Mutating an antibody Fv against the helicase PriA

The target is the replication restart DNA helicase PriA from Betaproteobacteria, possibly a single domain of it: MEKRCPVDQSELQSQGKDWLCPTCATRYRVQGRCLDCGAEMERLQACGASNWFCPRCNELKSRARVETQLVPVRE

The starting Fv, with heavy (HC) and light (LC) chains each numbered sequentially: VH: EVQLVESGGGLVQPGGSLRLSCAASGFTFDDDLYNWVRQAPGKGLEWVSYIVDKVHLFYYADSVKGRFTISRDNAKNSLYLQMNSLRAEDTAVYYCARYVYDPEDDRLRNHWGQGTLVTVSS VL: DIQLTQSPSSLSASVGDRVTITCQASQDIGDDVNWYQQKPGKAPKLLIYDGPNLLTGVPSRFSGSGSGTDFTFTISSLQPEDIATYYCQQLFDLKHPTFGGGTKVEIK

Co-folded model of the target and the binder:
Amino acid sequence: MEKRCPVDQSELQSQGKDWLCPTCATRYRVQGRCLDCGAEMERLQACGASNWFCPRCNELKSRARVETQLVPVRE
Amino acid sequence: EVQLVESGGGLVQPGGSLRLSCAASGFTFDDDLYNWVRQAPGKGLEWVSYIVDKVHLFYYADSVKGRFTISRDNAKNSLYLQMNSLRAEDTAVYYCARYVYDPEDDRLRNHWGQGTLVTVSS
Amino acid sequence: DIQLTQSPSSLSASVGDRVTITCQASQDIGDDVNWYQQKPGKAPKLLIYDGPNLLTGVPSRFSGSGSGTDFTFTISSLQPEDIATYYCQQLFDLKHPTFGGGTKVEIK
């Protein structure tokens, strides 16, 4: 899966759970939103079949039920 | 390296109970997803149960719900399946399986034990 | 529960042949499908996860494709070591992540 900077289309570099644009130095994080209920989701590090947990639904959600986006990391 | 070893299988009469264990080594974590998957002789794979202990999630196939209980003991790095009210159709090889996502490259890693045989027969 | 129907239930092919296995879901499951290989007498082994993603160390002759209800697993050039039964599994309904019935692959 390839991730690109939303501003300049540079290929992002992985930094733990964040992604760094080498051109503009902006750091991004993948944010997940539950398509069933709209809640912001928790990404579990060691969860197999899916690593997205919806705390409102109290269940794991498949990738098809998660909307993801790159959001800038704020200090 | 992660290794999974199942134990506790054997011959049991209908209505009996068994407790399966899956010992993990090489190891890491509380928030792994652990599965039990079974395979009746000459048949396909059937998912039985999984646990995600960190968020207290427990799910069971309808065929075993109310009779089987999945649990973890993090101090012993072990997964368990308590099987009660056993039926002939529970005869199978029982596998434990673990899934882990690597957060740095978004890659899934998957580990299976070699299985333990449960035979439910008069 | 979501039903997965694999076709064919078994097949025989020659070394070097392209082998295609299908998995049909009873409802739209996006691309939330895993594929497993199980060699005789061994535990299953994950090959392809979350749609088309090849697990590290799996040969590139294996691939998976499809979305919605129809999914395809392909071995581009069958090798002797690929004798196994192959299973799909849906991961759309994670309360009951059901398997398909399996497809046995043999060499002629």
């Amino acid at each position: 899966m390839e991730k690109r900077c939303p501003v300049d289309q540079s290929e992002l570099q992985s930094q733990g759970k964040d992604w760094l644009c080498p051109t503009c130095a902006t750091r991004y994080r993948v944010q997940g939103r539950c398509l069933d209920c709209g809640a912001e989701m928790e990404r579990l590090q060691a969860c197999g079949a899916s690593n997205w947990f919806c705390p409102r639904c109290n269940e794991l959600k498949s990738r098809a039920r998660v909307e993801t986006q790159l959001v800038p990391v704020r200090e | 390296e992660v290794q999974l070893v199942e134990s506790g299988g054997g011959l049991v009469q209908p209505g009996g109970s068994l407790r399966l264990s899956c010992a993990a080594s090489g190891f890491t974590f509380d928030d792994d997803l652990y599965n039990w998957v079974r395979q009746a002789p000459g048949k396909g794979l059937e998912w039985v149960s999984y646990i995600v202990d960190k968020v207290h999630l427990f799910y069971y196939a309808d065929s075993v719900k109310g009779r089987f209980t999945i649990s973890r003991d993090n101090a012993k790095n072990s997964l368990y399946l308590q099987m009660n009210s056993l039926r002939a159709e529970d005869t199978a090889v029982y596998y434990c399986a673990r899934y882990v996502y690597d957060p740095e490259d978004d890659r899934l890693r998957n580990h299976w034990g070699q299985g333990t045989l449960v035979t439910v027969s008069s | 529960d979501i039903q997965l129907t694999q076709s064919p239930s078994s097949l025989s092919a020659s070394v070097g042949d392209r082998v295609t296995i299908t998995c049909q879901a009873s409802q739209d499951i996006g691309d939330d499908v895993n594929w497993y290989q199980q060699k005789p007498g061994k535990a299953p082994k994950l090959l392809i996860y979350d749609g088309p993603n090849l697990l590290t160390g799996v040969p590139s002759r294996f691939s998976g494709s499809g979305s919605g209800t129809d999914f395809t697993f392909t071995i581009s050039s069958l090798q002797p070591e690929d004798i196994a039964t192959y299973y799909c599994q849906q991961l759309f309904d994670l309360k009951h992540p059901t398997f398909g019935g399996g497809t046995k692959v043999e060499i002629k």

All structures and binding effects below come from a prediction model, not from laboratory measurement.

Trial 1 makes HC P103F and LC D32E in the starting template. HC Pro103, in CDR-H3, rests on target Gln45, while LC Asp32, in CDR-L1, hydrogen-bonds to target Ser62 and pairs with Arg63. In silico, these mutations should raise affinity. The phenylalanine spreads over target Lys17, Arg43, Leu44 and Gln45, and the glutamate reaches the backbone of Arg63 and Ala64. Either could contribute, and both enter the template.

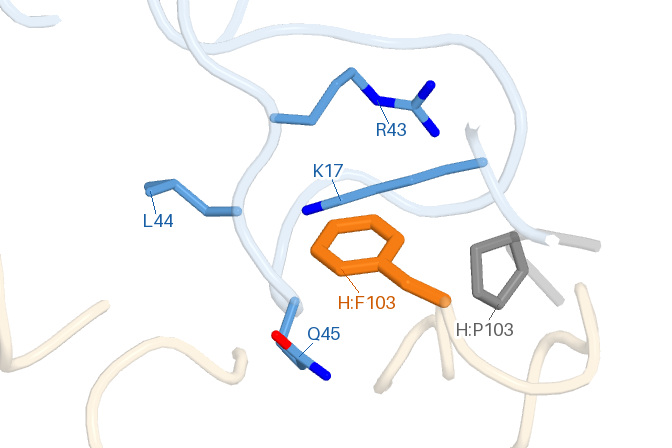
HC P103F beside target Lys17, Arg43, Leu44 and Gln45, with the old side chain gray, the new one orange and target residues blue. Dashes in these pictures mark polar contacts in a single prediction; the discussion ignores those that don't recur across predictions.

Trial 2, HC F103S, replaces the ring covering that patch. It leaves the predicted hold on the target looser than the template's. Serine only grazes target Gln45, suggesting that this site needs a large side chain to bury it.

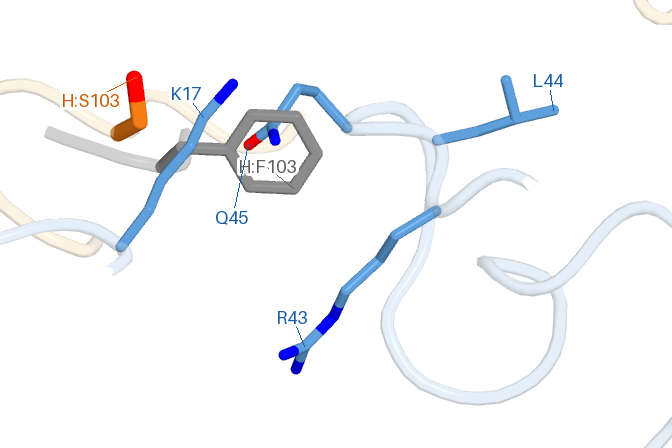
HC F103S with target Lys17, Arg43, Leu44 and Gln45.

Trial 3 is HC Y101W. This CDR-H3 tyrosine lies against target Gly48 and Ala49 and makes a backbone hydrogen bond with Gln45. Compared with the template, the variant shows essentially no change in predicted affinity. Tryptophan keeps that bond and adds another to Gln45, but packs on Gln45 and Cys47 instead, apparently an even trade. The template stays.

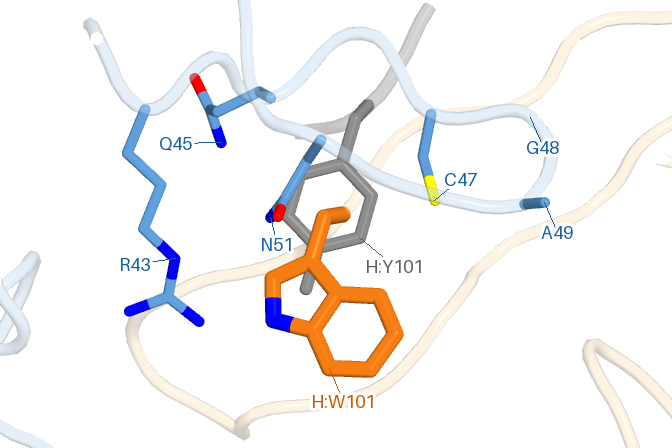
HC Y101W with target Arg43, Gln45, Cys47, Gly48, Ala49 and Asn51.

Trial 4 combines HC Y50F, HC Y101I and LC E32Y. HC Tyr50 touches target Leu60, HC Tyr101 covers Gly48 and Ala49, and LC Glu32 bonds to the backbone of Arg63 and Ala64. As a result of these mutations, predicted affinity falls sharply. No reliable binding pose emerges, so the loss cannot be traced to one position.

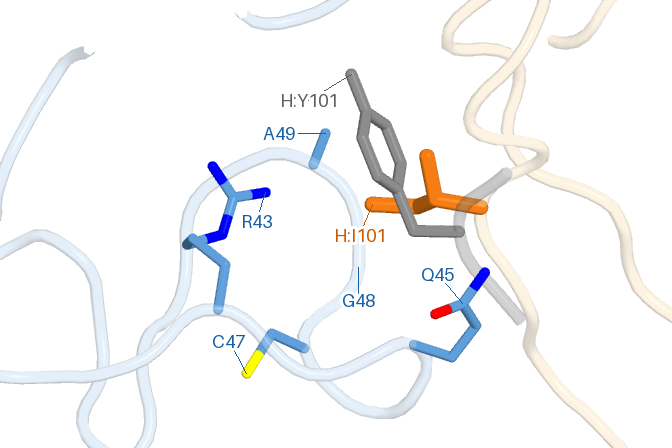
HC Y101I laid onto the earlier design's pose, with target Arg43, Gln45, Cys47, Gly48 and Ala49.

Trial 5 brings HC V52Y, LC D31W and LC K95N. HC Val52 contacts target Ala46, and LC Asp31 and LC Lys95 form salt bridges with target Arg63 and Glu59. If the binder takes these on, its engagement will likely be severely impaired. The model cannot place it with confidence. Removing both charge pairs while adding bulky rings is a plausible cause.

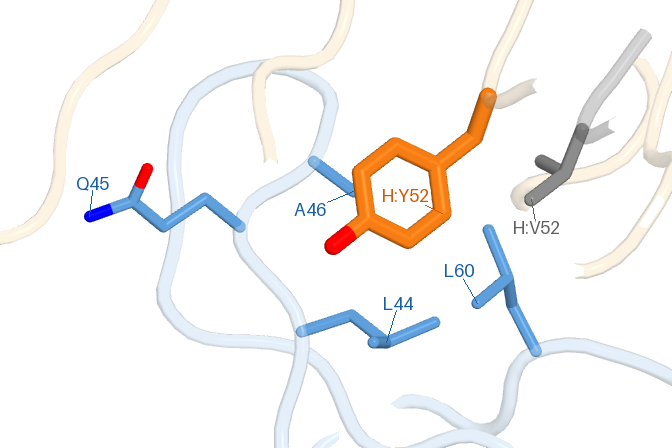
HC V52Y with target Leu44, Gln45, Ala46 and Leu60.

Trial 6 makes HC D32N, LC Y49L and LC D50Q. HC Asp32 skims target Gln45 and Ala46, framework LC Tyr49 rests on Ala49, and LC Asp50 bonds to Ser50 and pairs with Arg63. In silico, the set should lower affinity. The asparagine remains peripheral, the leucine shifts to target Gly48, and the neutral glutamine merely leans on Arg63. Losing the aspartate's polar contacts may be the cost.

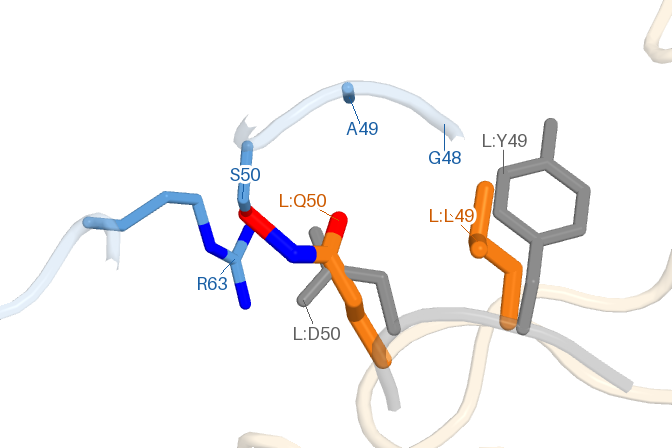
LC D50Q and LC Y49L with target Gly48, Ala49, Ser50 and Arg63.

Trial 7 pairs HC V55L with LC L91T. HC Val55, in CDR-H2, sits on target Leu44 and Phe53, and LC Leu91 brushes Ser62. The pair leaves the modelled hold looser. The new leucine finds no additional partners, and the threonine meets target Ala49. HC Asp31 loses contacts with target Leu44 and Gln45, but the mutated sites offer no clear explanation.

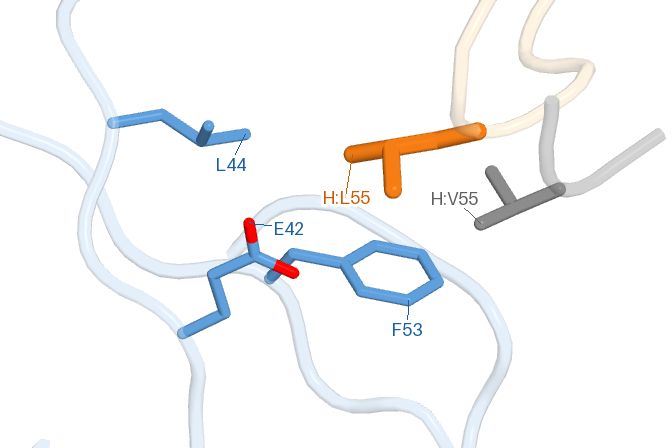
HC V55L with target Glu42, Leu44 and Phe53.

Trial 8 is LC D50E, at the CDR-L2 aspartate that engages target Ser50 and Arg63. Compared with the template, this binder shows a predicted gain in affinity. Glutamate packs along target Gly48 and Ala49 and bonds to the backbone of Ala49 and Ser50, while LC Glu32 takes over the Arg63 salt bridge. The extra methylene probably lets the carboxylate settle against this loop. The mutation joins the template.

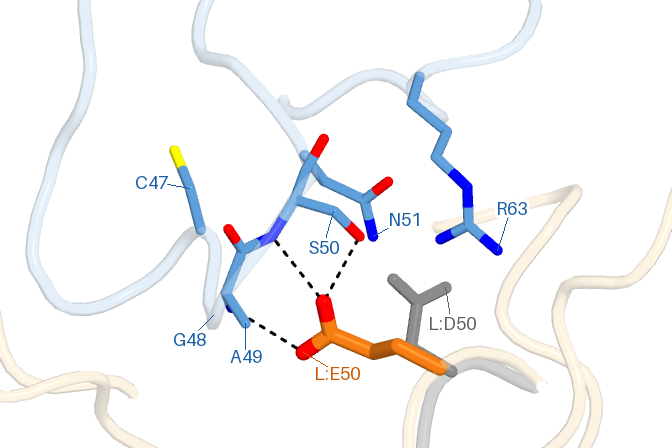
LC D50E with target Cys47, Gly48, Ala49, Ser50, Asn51 and Arg63.

Trial 9 combines HC D31A, LC G51R and LC L94V. HC Asp31 grips target Leu44, Gln45 and Ala46, LC Gly51 lies near Arg63, and LC Leu94 covers Asn51, Leu60 and Lys61. With these mutations, computed affinity decreases steeply. Neither the alanine nor the arginine keeps a stable contact, and the valine reaches only target Leu60 and Ser62. Lost hydrogen bonds and a positive charge near Arg63 could both matter.

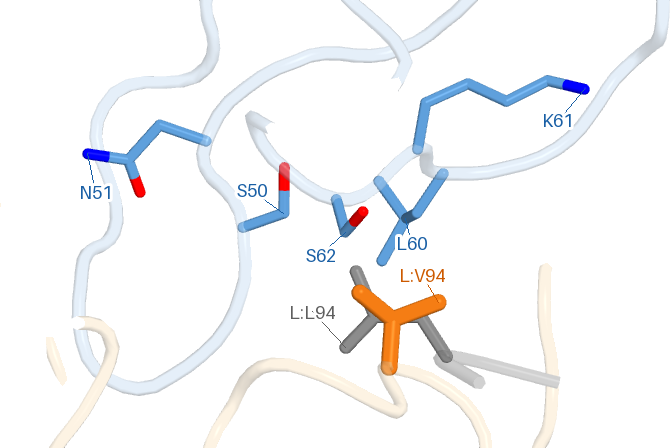
LC L94V with target Ser50, Asn51, Leu60, Lys61 and Ser62.

Trial 10 introduces HC V52Y, HC D102E and LC E50L. HC Val52 touches target Ala46, HC Asp102 grazes Gln45, and LC Glu50 bonds to Ala49 and Ser50. If the binder adopts them, engagement will likely be greatly impaired. The tyrosine moves onto target Leu44 and Leu60, and HC Glu102 stays marginal. The leucine retains the packing but none of the hydrogen bonds, which suggests that shape alone is insufficient there, though the tyrosine may share the blame.

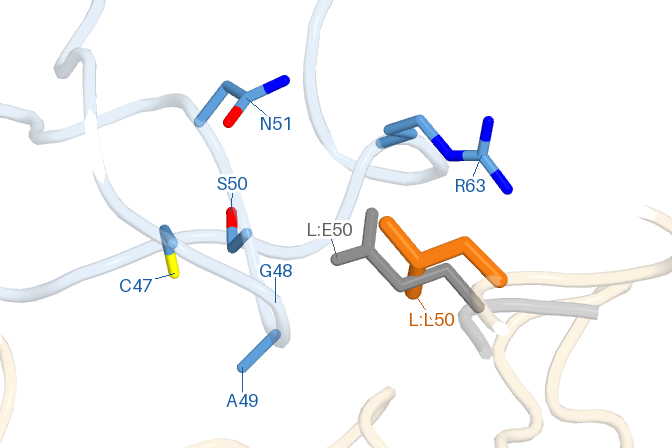
LC E50L with target Cys47, Gly48, Ala49, Ser50, Asn51 and Arg63.

Trial 11 makes HC F103L, LC Y49F and LC F92Y, at residues resting on target Arg43 to Gln45, Ala49 and Ala64, respectively. In silico, these should lower affinity. The leucine misses target Leu44, LC Phe49 loses steady contact, and LC Tyr92 stays on Ala64. Reduced coverage at the first two sites may be responsible.

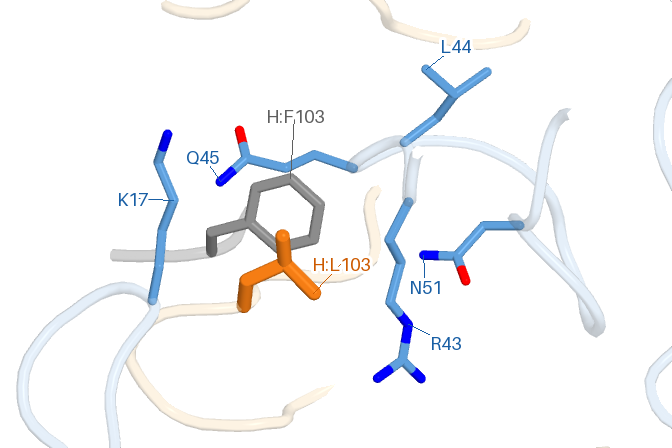
HC F103L with target Lys17, Arg43, Leu44, Gln45 and Asn51.

Trial 12 repeats HC Y101W, now alongside LC Glu50, with the tyrosine again lying on target Gly48 and Ala49. The mutation leaves the predicted hold much looser. Tryptophan turns to target Cys47, LC Glu50 loses its bond to the Ser50 backbone, and LC Tyr49 leaves Ala49. Since the same mutation was neutral earlier, the larger ring may disturb the network around the glutamate.

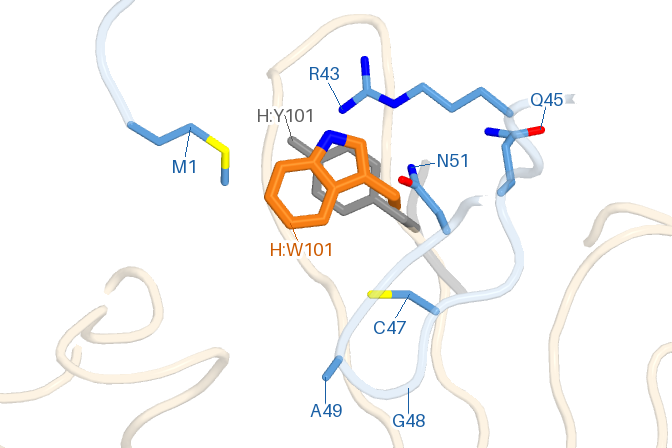
HC Y101W with target Arg43, Gln45, Cys47, Gly48, Ala49 and Asn51.

Trial 13 is HC D106I, at a CDR-H3 aspartate that hydrogen-bonds to target Ser14. Relative to the template, the variant shows a large predicted loss of affinity. Isoleucine hardly reaches target Ser14 and Gly16, and the binder's backbone bonds from HC Asp31 to Ala46 and HC Tyr101 to Gln45 disappear. A polar side chain here may help position the whole loop.

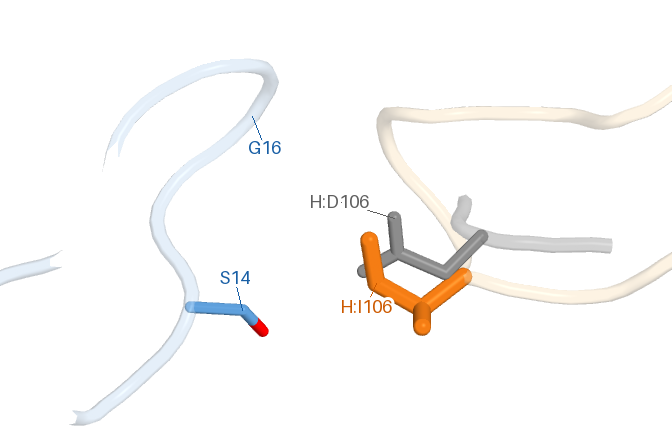
HC D106I with target Ser14 and Gly16.

Trial 14 pairs HC L33E with HC D106N. HC Leu33 packs against target Ala46, and HC Asp106 bonds to Ser14. As a result of the pair, predicted affinity decreases. Asparagine preserves the Ser14 bond. Glutamate adds contacts with target Cys47 and the Gly48 backbone, but HC Tyr101 comes off Gly48 and Ala49. Burying a charge among these small residues may cost more than the new bond returns.

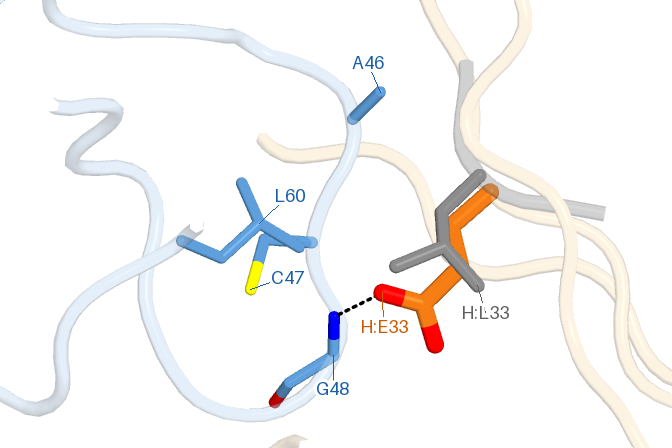
HC L33E with target Ala46, Cys47, Gly48 and Leu60.

Trial 15 makes HC L57W and HC F103I. HC Leu57 lies along target Asn58, Glu59 and Leu60, and HC Phe103 covers Arg43 to Gln45. If the binder takes on both, engagement will likely be badly impaired. No trustworthy pose results. Crowding by tryptophan and poorer coverage by isoleucine are both possible causes.

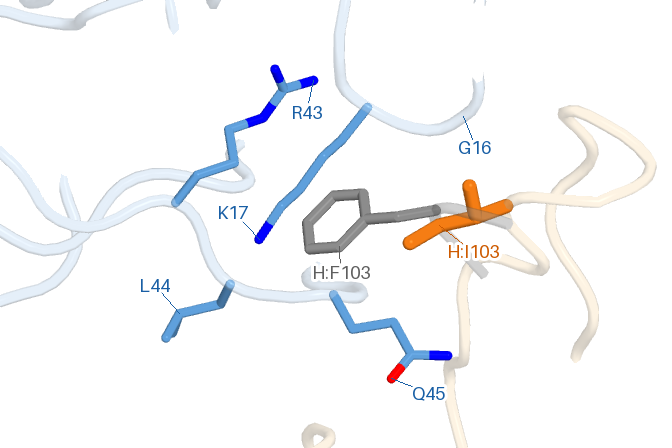
HC F103I with target Gly16, Lys17, Arg43, Leu44 and Gln45.

Trial 16 combines HC D32G, HC Y101W and HC D106Q. HC Asp32 barely meets target Ala46, HC Tyr101 covers Gly48 and Ala49, and HC Asp106 bonds to Ser14. In silico, the combination should raise affinity. Tryptophan now keeps Gly48 and Ala49 while packing on and bonding to Gln45. Glutamine rests on target Ser14 and reaches the Gly16 backbone, and the glycine remains peripheral. These two may let the larger ring seat properly, although their roles are not separated. All three are kept.

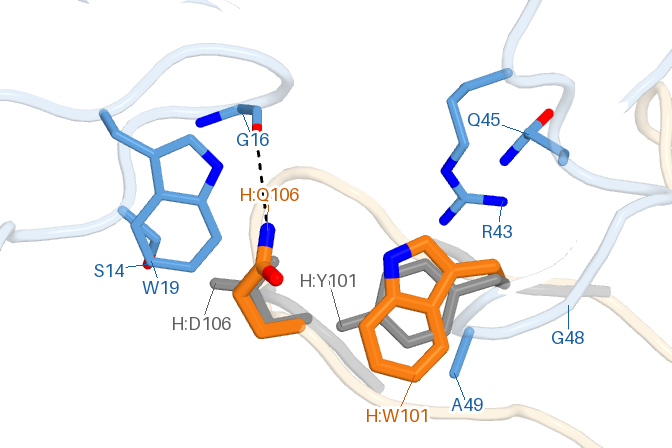
HC Y101W and HC D106Q with target Ser14, Gly16, Trp19, Gln45, Gly48 and Ala49.

This is the best design overall, carrying HC D32G, Y101W, P103F and D106Q with LC D32E and D50E. It is predicted to bind far better than the start, with moderate confidence in the modelled interface: VH: EVQLVESGGGLVQPGGSLRLSCAASGFTFDDGLYNWVRQAPGKGLEWVSYIVDKVHLFYYADSVKGRFTISRDNAKNSLYLQMNSLRAEDTAVYYCARYVWDFEDQRLRNHWGQGTLVTVSS VL: DIQLTQSPSSLSASVGDRVTITCQASQDIGDEVNWYQQKPGKAPKLLIYEGPNLLTGVPSRFSGSGSGTDFTFTISSLQPEDIATYYCQQLFDLKHPTFGGGTKVEIK

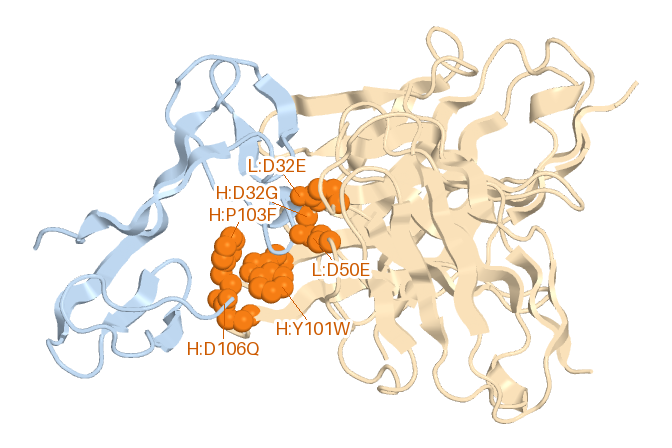
The final complex, with the target pale blue, the binder pale orange and side chains that differ from the start as orange spheres.

The predictions favor a binder that wraps target Arg43 to Ser50 with aromatic packing and backbone hydrogen bonds. They prefer phenylalanine at HC 103 and an aromatic at HC 101, where tryptophan improves the design only together with HC Gly32 and HC Gln106. HC 106 is best kept polar, facing target Ser14 and Gly16. LC 50 suits glutamate, which reaches the backbone of target Ala49 and Ser50.

Around this core, the favored designs keep acids at LC 31 and LC 32 for target Arg63, LC Lys95 for Glu59, and HC Asp31 against Gln45 and Ala46. Aliphatic side chains at HC 33, 52, 55 and 57 and LC 94 supply further packing, though these were changed only in combinations. The predictions argue against shrinking HC 103 or making HC 106 hydrophobic and, less directly, against neutralizing the light chain's interface charges or putting bulky rings at HC 52 and HC 57.